User: How can an antibody grip a mostly helical surface where charged side chains, which favor water, sit among small hydrophobic ones? The target is a stress-response A/B barrel domain-containing protein from Actinomycetes.

Target: MLRHVVLFKLNPGVDWDDPRVQRAEAATRNHPRHIAEILSWECGRNTADRPIAYDFALCGTFSDADAVNRYLRHPDHVSGVDLWRAIATWVVVDYEVAA

Starting antibody Fv: VH: EVQLVESGGGLVQPGGSLRLSCAASGFTFSDYWMNWVRQAPGKGLEWVGEIMSMDFGYTTHYAESVKGRFTISRDDSKNSLYLQMNSLKTEDTAVYYCARILIPGFSLDPDAYKHEPWGQGTTVTVSS VL: DIVMTQTPLSLSVTPGQPASISCKSSQSLVTSNGKSGLNWVLQKPGQSPQRLIYEASNRSSGVPDRFSGSGSGTDFTLKISRVEAEDVGVYYCMQVYSPITFGQGTKLEIK

In silico complex, binder last:
């Protein structure tokens, strides 16, 4: 199984009160309702007060790399990327986990 | 004016290699996924593969018929799409088109959804 | 892979008469947003393909309103209300999910 982790950093001048951020966060939290490849899903806002901290995280589990690729191409995910790219940048790591 | 122009087609022997290029203009190339589609003589359209944009990790997908032999790449600094074709077979003989094909959910520019640019095509002939 | 089945494979139409082309997918093409990832493409003789319809029913820019698409899920129809000489060519339905697949094509000719 693969664990997919994404860390989002809000653009300068963008904060949690921005309606665009609230909409992007909601879209990400709702992906499991529409994307069957997602086996587990967690999202959260940063609570750390440190200069290196990112602002929002998601952590998903998928059966394999092909499932991640189908998730990436899924219209619901594509729509989510469009929402985030206006207000944030992000970094990604995928790693193997035991089934 | 949105434009796609393919090049690099030609005659090659079975087992040979060929590299196709597609030059893009008139839109922000780096924002969009790009596709290769081919058409064998007297036949219908067949999707070859796609390459996603940077925001999607430049992920590629291929038709089963070309998987392992063809490689799609892009150079966003040159607004260029490439198709590297190795271990060519006579069945790969076709006109090759590049196209910007959008899926539902893609919303960077709502007006982009009303257009689907295709290039003029470049001919690949695989023959002994 | 999603198999796209087109009928008929050939049409011969008197100018000014309607034409209809059916396309069926082996799986539902409806996404979470209620839209279907189904396009219609025309290839005129000696030309590159050009998209006519996207998301089952929306006309692309510059496409005459005599072309209409309908359907959802697995069953789709392209209609031409009054066929003109410039409408000759091969019509393909196309689903836009990975891997992208096309119908076999419908050749439209003028009687």
């Amino acid at each position: 199984m693969l664990r997919h982790v994404v860390l989002f950093k809000l653009n300068p001048g963008v904060d949690w009160d921005d309606p665009r951020v609230q909409r992007a966060e909601a879209a990400t939290r709702n992906h499991p309702r529409h994307i069957a490849e997602i086996l587990s899903w967690e999202c959260g806002r940063n609570t750390a007060d440190r200069p290196i901290a990112y602002d929002f995280a998601l952590c998903g589990t998928f059966s394999d790399a092909d499932a991640v690729n189908r998730y990436l191409r899924h219209p619901d995910h594509v729509s989510g990327v469009d929402l985030w790219r206006a207000i944030a940048t992000w970094v990604v790591v995928d790693y193997e986990v035991a089934a | 004016e949105v434009q796609l122009v393919e090049s690099g087609g030609g005659l090659v022997q079975p087992g040979g290699s060929l590299r196709l290029s597609c030059a893009a203009s008139g839109f922000t190339f780096s924002d969009y996924w790009m596709n290769w589609v081919r058409q064998a003589p007297g036949k219908g359209l067949e999707w070859v593969g796609e390459i996603m944009s940077m925001d999607f990790g430049y992920t590629t997908h291929y038709a089963e018929s070309v998987k392992g032999r063809f490689t799609i790449s892009r150079d966003d600094s040159k607004n260029s799409l490439y198709l590297q074709m190795n271990s060519l077979k006579t069945e790969d003989t076709a006109v090759y088109y590049c196209a910007r094909i959008l899926i539902p959910g893609f919303s960077l520019d709502p007006d982009a959804y009303k257009h689907e640019p295709w290039g003029q095509g470049t001919t690949v002939t695989v023959s002994s | 892979d999603i198999v796209m089945t087109q009928t008929p494979l050939s049409l011969s139409v008197t100018p000014g008469q309607p034409a209809s082309i059916s396309c069926k997918s082996s799986q539902s093409l409806v996404t979470s947003n209620g839209k279907s990832g189904l396009n219609w493409v025309l290839q005129k003789p000696g030309q590159s393909p050009q998209r006519l319809i996207y998301e089952a029913s929306n006309r692309s820019s510059g496409v005459p309103d005599r072309f209409s698409g309908s359907g959802s899920g697995t069953d789709f129809t392209l209609k031409i209300s009054r066929v003109e000489a410039e409408d000759v060519g091969v019509y393909y339905c196309m689903q836009v999910y990975s891997p992208i697949t096309f119908g076999q094509g419908t050749k439209l000719e003028i009687k």

Advisor: It has to cover nonpolar surface while compensating any charge it buries. All structures and outcomes here are computed, so each verdict reflects a prediction rather than an experiment. Numbering is sequential along each chain; antibody residues are marked heavy or light, and the rest are the target's.

User: What happens with heavy F56→Y and S107→V?

Advisor: Heavy F56 rests against target H77, V78 and V81, and heavy S107 hydrogen-bonds to target D82. The pair is predicted to be neutral, so the starting design remains the current lead. Tyrosine keeps the ring's contacts, while valine touches D82 without hydrogen bonds. New packing, including heavy P104 against target P75, may offset that loss.

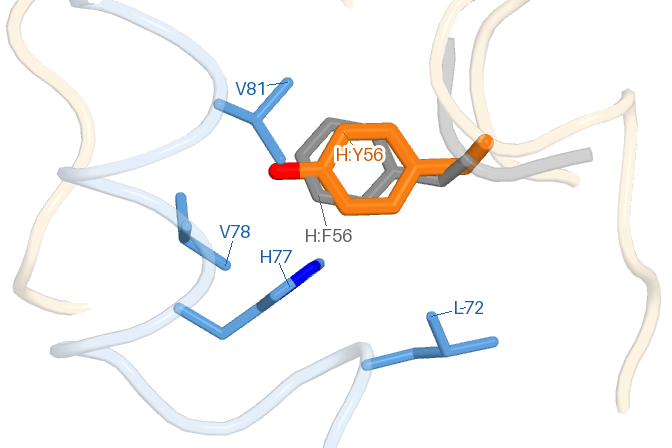
Heavy F56→Y beside target L72, H77, V78 and V81, with the old side chain gray, the new one orange and target residues blue. In every panel, a dashed line is a polar contact in that particular model; the discussion ignores those that don't recur across predictions.

User: And heavy E50→Y with L108→W?

Advisor: Heavy E50 forms a salt bridge with target R73, and heavy L108 lies against target D82 and R85. Predicted affinity decreases sharply. No reliable pose emerges; losing the arginine's charge partner is a plausible cause, though the edits aren't separated.

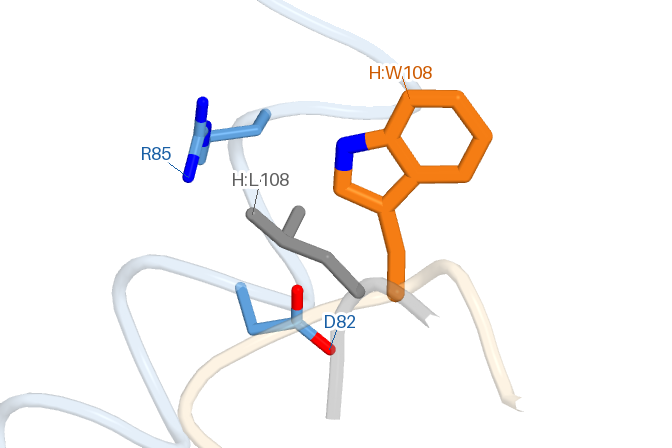
Heavy L108→W beside target D82 and R85.

User: What about heavy D31→W and D55→F?

Advisor: Both aspartates pair with target R85, and heavy D55 also touches target W90. This variant ranks far lower, and its placement is uncertain. Two bulky rings may fit poorly where acids balanced a positive charge.

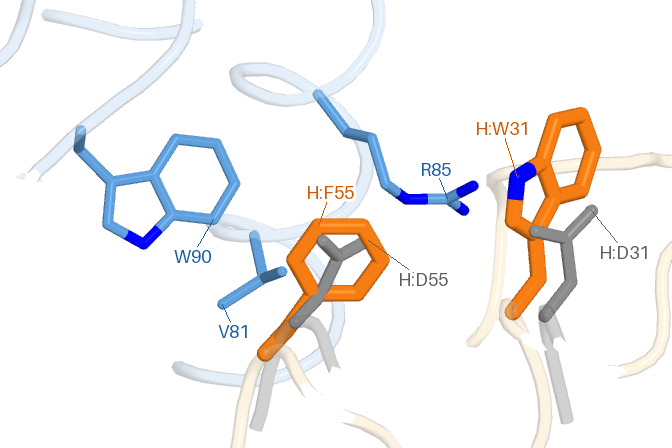
Heavy D31→W and D55→F with target V81, R85 and W90.

User: Heavy S107→Y with light Y97→R?

Advisor: The serine hydrogen-bonds to target D82, and the tyrosine covers target P75. The edits are predicted to destabilize the complex greatly. Without a dependable structure, I can only suggest crowding near D82 or a poor match between arginine and the nonpolar proline.

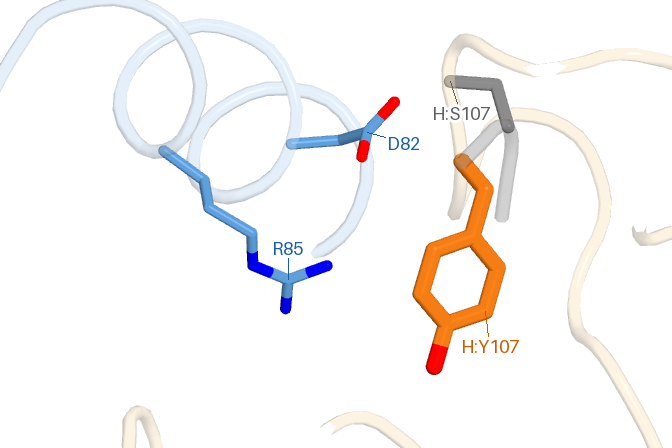
Heavy S107→Y near target D82 and R85.

User: How do heavy M52→D and light V96→Q fare?

Advisor: Both original residues meet target R73, the methionine through packing and the valine through a backbone hydrogen bond. The pair is predicted to be strongly deleterious, with no trustworthy pose. An acid near arginine isn't automatically helpful: burying it without good pairing geometry may be costly.

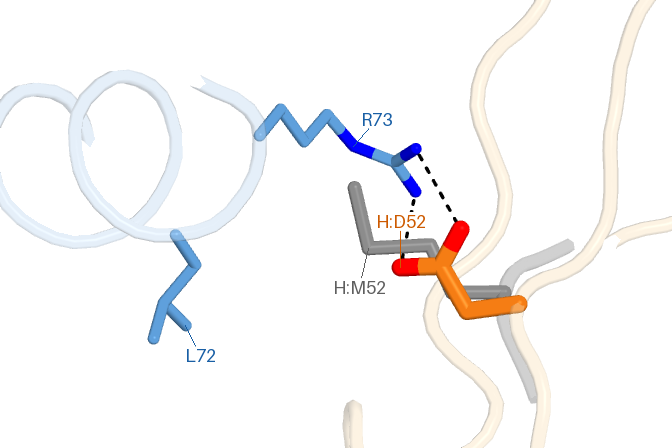
Heavy M52→D beside target L72 and R73.

User: What about heavy E50→Q and light V96→D?

Advisor: These positions supply the salt bridge and a backbone hydrogen bond to target R73. Predicted affinity decreases steeply, and the new contacts are unresolved. Glutamine resembles glutamate but lacks its charge, and an acid on the light chain apparently cannot substitute.

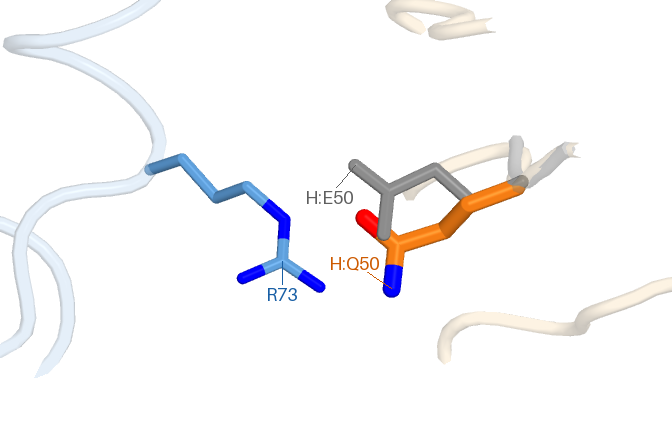
Heavy E50→Q near target R73, overlaid on the current lead's pose.

User: And heavy F106→M with L108→W?

Advisor: The phenylalanine contacts target V78, and the leucine contacts D82 and R85. Predicted affinity increases, making this the current lead. Methionine only grazes V78, while tryptophan lies against D82 and R85, where its broad ring may suit the flat arginine group. Neither edit is isolated, but tryptophan is tolerated here, which points toward heavy E50→Y as the earlier problem.

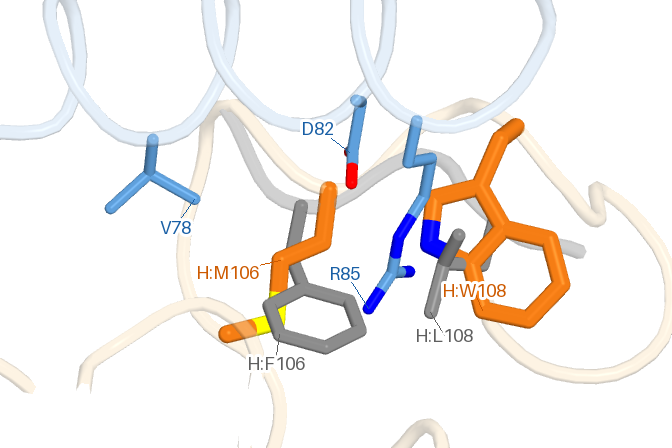
Heavy F106→M and L108→W with target V78, D82 and R85.

User: What do heavy E50→K and G105→K do?

Advisor: The glutamate pairs with target R73, while the glycine brushes P75, V78, S79 and D82. The variant ranks far below the current lead and has no credible pose. One lysine could repel R73, and the other may not fit so close to the helix.

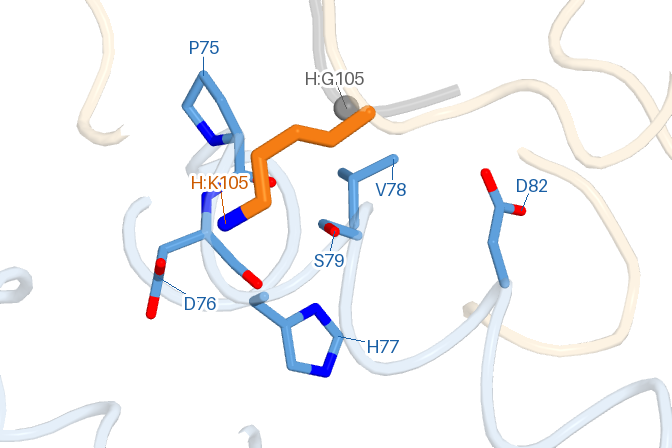
Heavy G105→K overlaid on the current lead's pose, near target P75 through S79 and D82.

User: How about light N33→Q and S36→N?

Advisor: Neither original residue contacts the target consistently. The pair is predicted to be beneficial, and both edits enter the current lead. Light Q33 hydrogen-bonds to target S79, plausibly through its longer reach, while light N36 still has no steady contact. Heavy I103 gains packing on target V78, and light S98 trades its packing on target R73 for a backbone hydrogen bond, which light V96 loses.

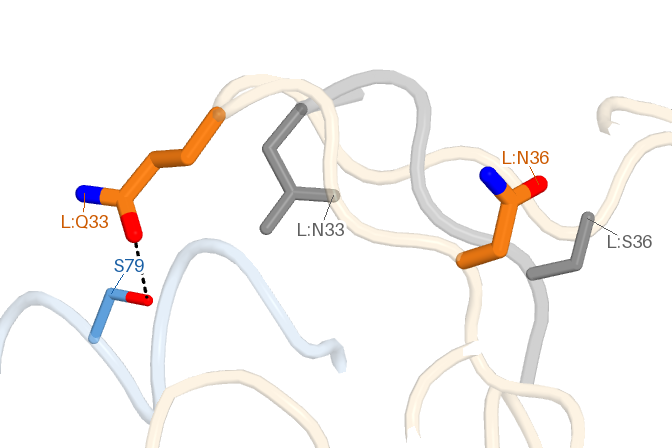
Light N33→Q and S36→N with target S79.

User: Heavy D55→V with light Y97→I?

Advisor: The aspartate pairs with target R85 and touches W90; the tyrosine rests on P75. Predicted affinity decreases. The replacements retain the W90 and P75 contacts, so the missing salt bridge or the loss of the broad tyrosine ring may be responsible.

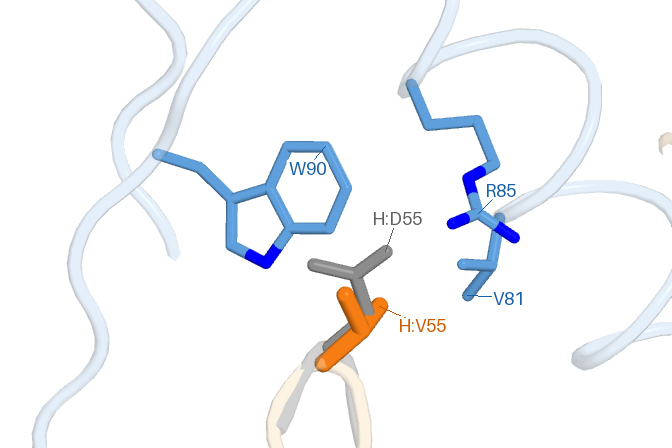
Heavy D55→V among target V81, R85 and W90.

User: What about heavy M106→F and light V96→T?

Advisor: In the current lead, the methionine sits against target V78 and the valine skims R73. The edits are predicted to stabilize the complex, and both carry forward. The restored phenylalanine spans V78, V81, D82 and R85, while threonine still only skims R73. That wider coverage may outweigh the contacts lost between heavy D55 and target W90, and between heavy F56 and target H77.

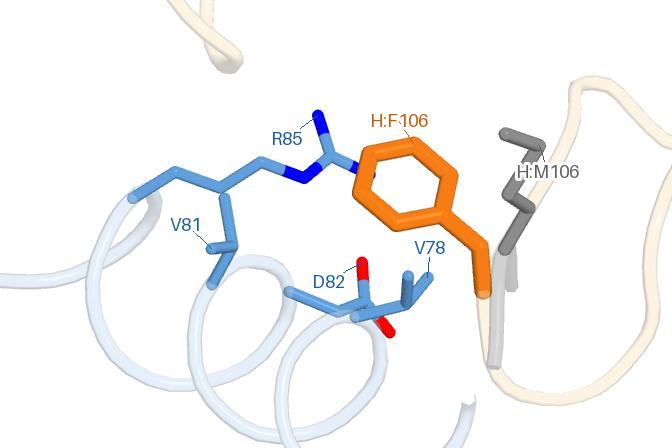
Heavy M106→F with target V78, V81, D82 and R85.

User: And heavy L102→V with light P99→L?

Advisor: Heavy L102 has no persistent target contact, and light P99 leans on target R73. This variant ranks lower. Light L99 still meets R73, but heavy G105 loses its backbone hydrogen bond to target S79, and heavy F106 leaves target D82 and R85. The loop may shift, a cost apparently not repaid by renewed salt bridges from heavy D31 and D55 to target R85.

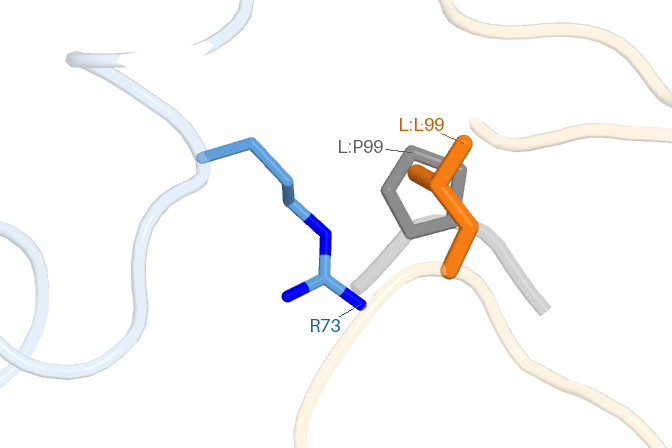
Light P99→L beside target R73.

User: What follows from heavy W33→E and T59→Q?

Advisor: The tryptophan lies against target R73 and V78, while the threonine lightly touches N69 and L72. The pair is predicted to be severely deleterious. The geometry is uncertain, but removing a ring that covers both arginine and valine seems the likelier cause.

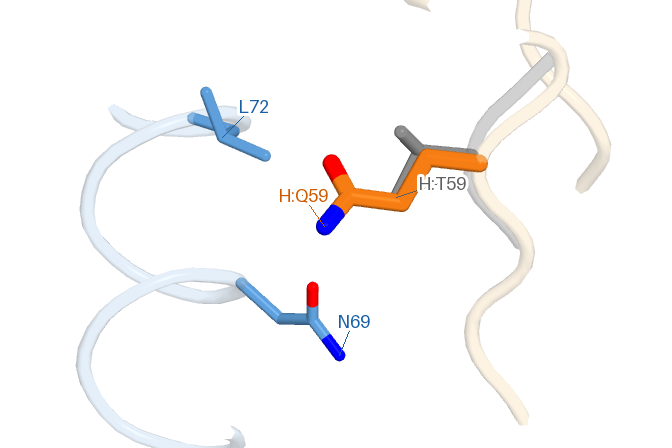
Heavy T59→Q near target N69 and L72, overlaid on the current lead's pose.

User: Light T96→Q and S98→Q?

Advisor: The threonine grazes target R73, and the serine makes a backbone hydrogen bond to it. Predicted affinity decreases greatly. Both glutamines make backbone hydrogen bonds to R73, and other contacts appear, although heavy S107 loses its backbone bond to target R85. These contacts don't explain so large a drop.

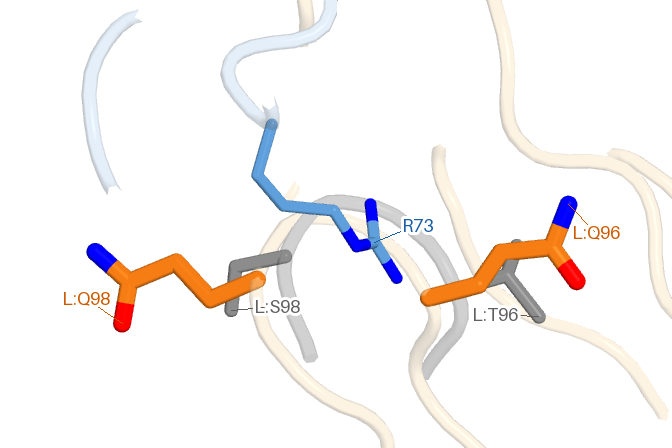
Light T96→Q and S98→Q around target R73.

User: How does heavy F106→R with light Q33→S fare?

Advisor: The phenylalanine covers target V78, V81, D82 and R85, and the glutamine hydrogen-bonds to S79. The variant ranks much lower. Arginine keeps V78 and forms a salt bridge with D82, but sits near the positive R85. Light S33 loses target S79, and heavy S107 loses its bonds to target D82. Repulsion and lost hydrogen bonds probably outweigh the new charge pairing.

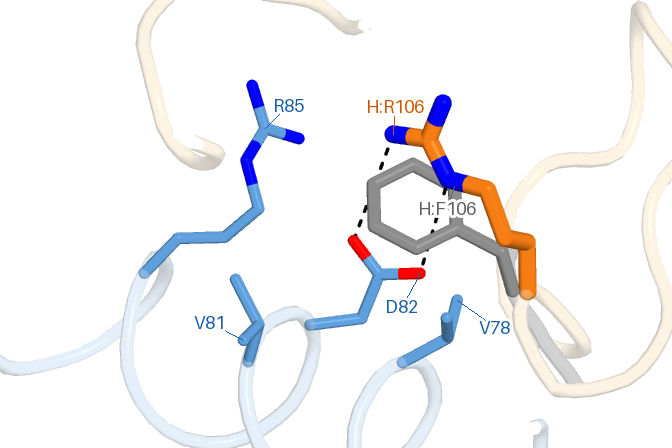
Heavy F106→R with target V78, V81, D82 and R85.

User: And light G37→A with T96→V?

Advisor: The glycine has no steady target contact, and the threonine just brushes R73. The pair is predicted to destabilize the complex. Contacts at both positions stay much the same, yet heavy G105 loses target S79 and heavy F106 loses target D82 and R85, even as the salt bridges to R85 return. An indirect effect on loop positioning is plausible.

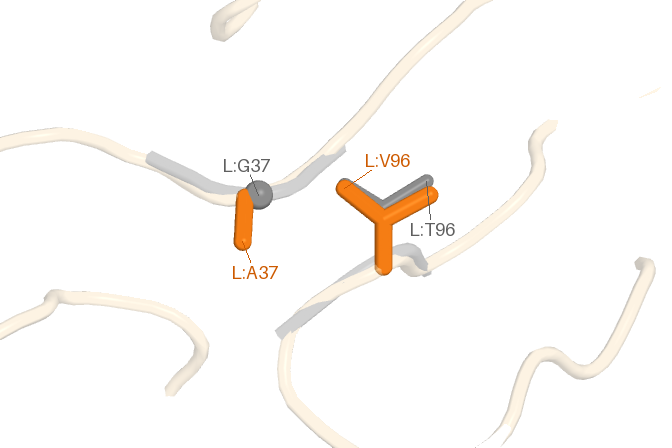
Light G37→A and T96→V, with no target residue close enough to draw.

User: Which design ranks highest overall?

Advisor: The current lead, carrying heavy L108→W and light N33→Q, S36→N and V96→T, with heavy F106 restored. It ranks far above the start, and its interface is confidently predicted.

Final design: VH: EVQLVESGGGLVQPGGSLRLSCAASGFTFSDYWMNWVRQAPGKGLEWVGEIMSMDFGYTTHYAESVKGRFTISRDDSKNSLYLQMNSLKTEDTAVYYCARILIPGFSWDPDAYKHEPWGQGTTVTVSS VL: DIVMTQTPLSLSVTPGQPASISCKSSQSLVTSQGKNGLNWVLQKPGQSPQRLIYEASNRSSGVPDRFSGSGSGTDFTLKISRVEAEDVGVYYCMQTYSPITFGQGTKLEIK

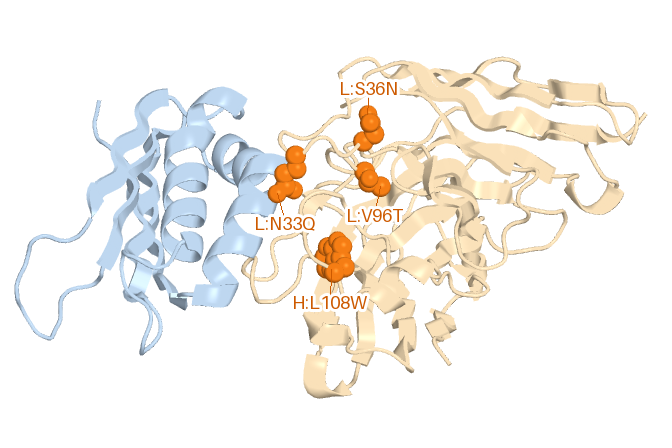
The final complex, with the target pale blue, the binder pale orange and side chains differing from the start as orange spheres.

User: What does this target want from a binder?

Advisor: The predictions favor surrounding target R73 with an acid at heavy 50, an aromatic ring at heavy 33, packing from heavy H61 and light P99, and backbone hydrogen bonds from light Y97 and S98. They favor hydrophobic cover on target V78 and V81, chiefly from heavy F56 and F106, and light Y97's ring over target P75.

The preferred polar partners are heavy G105's backbone and light Q33 for target S79, and the small heavy S107 for target D82. Heavy W108 and light N36 and T96 accompany predicted gains, though none is a main contact in the final model.

Because the edits come in pairs, individual roles remain inferences. Still, the predictions disfavor removing the acid at heavy 50, introducing charge at hydrophobic contacts, crowding heavy 105 or 107, and placing glutamine at light 96. They also favor preserving the packing and hydrogen bonds of heavy 105 to 107 over gaining salt bridges to target R85 at their expense.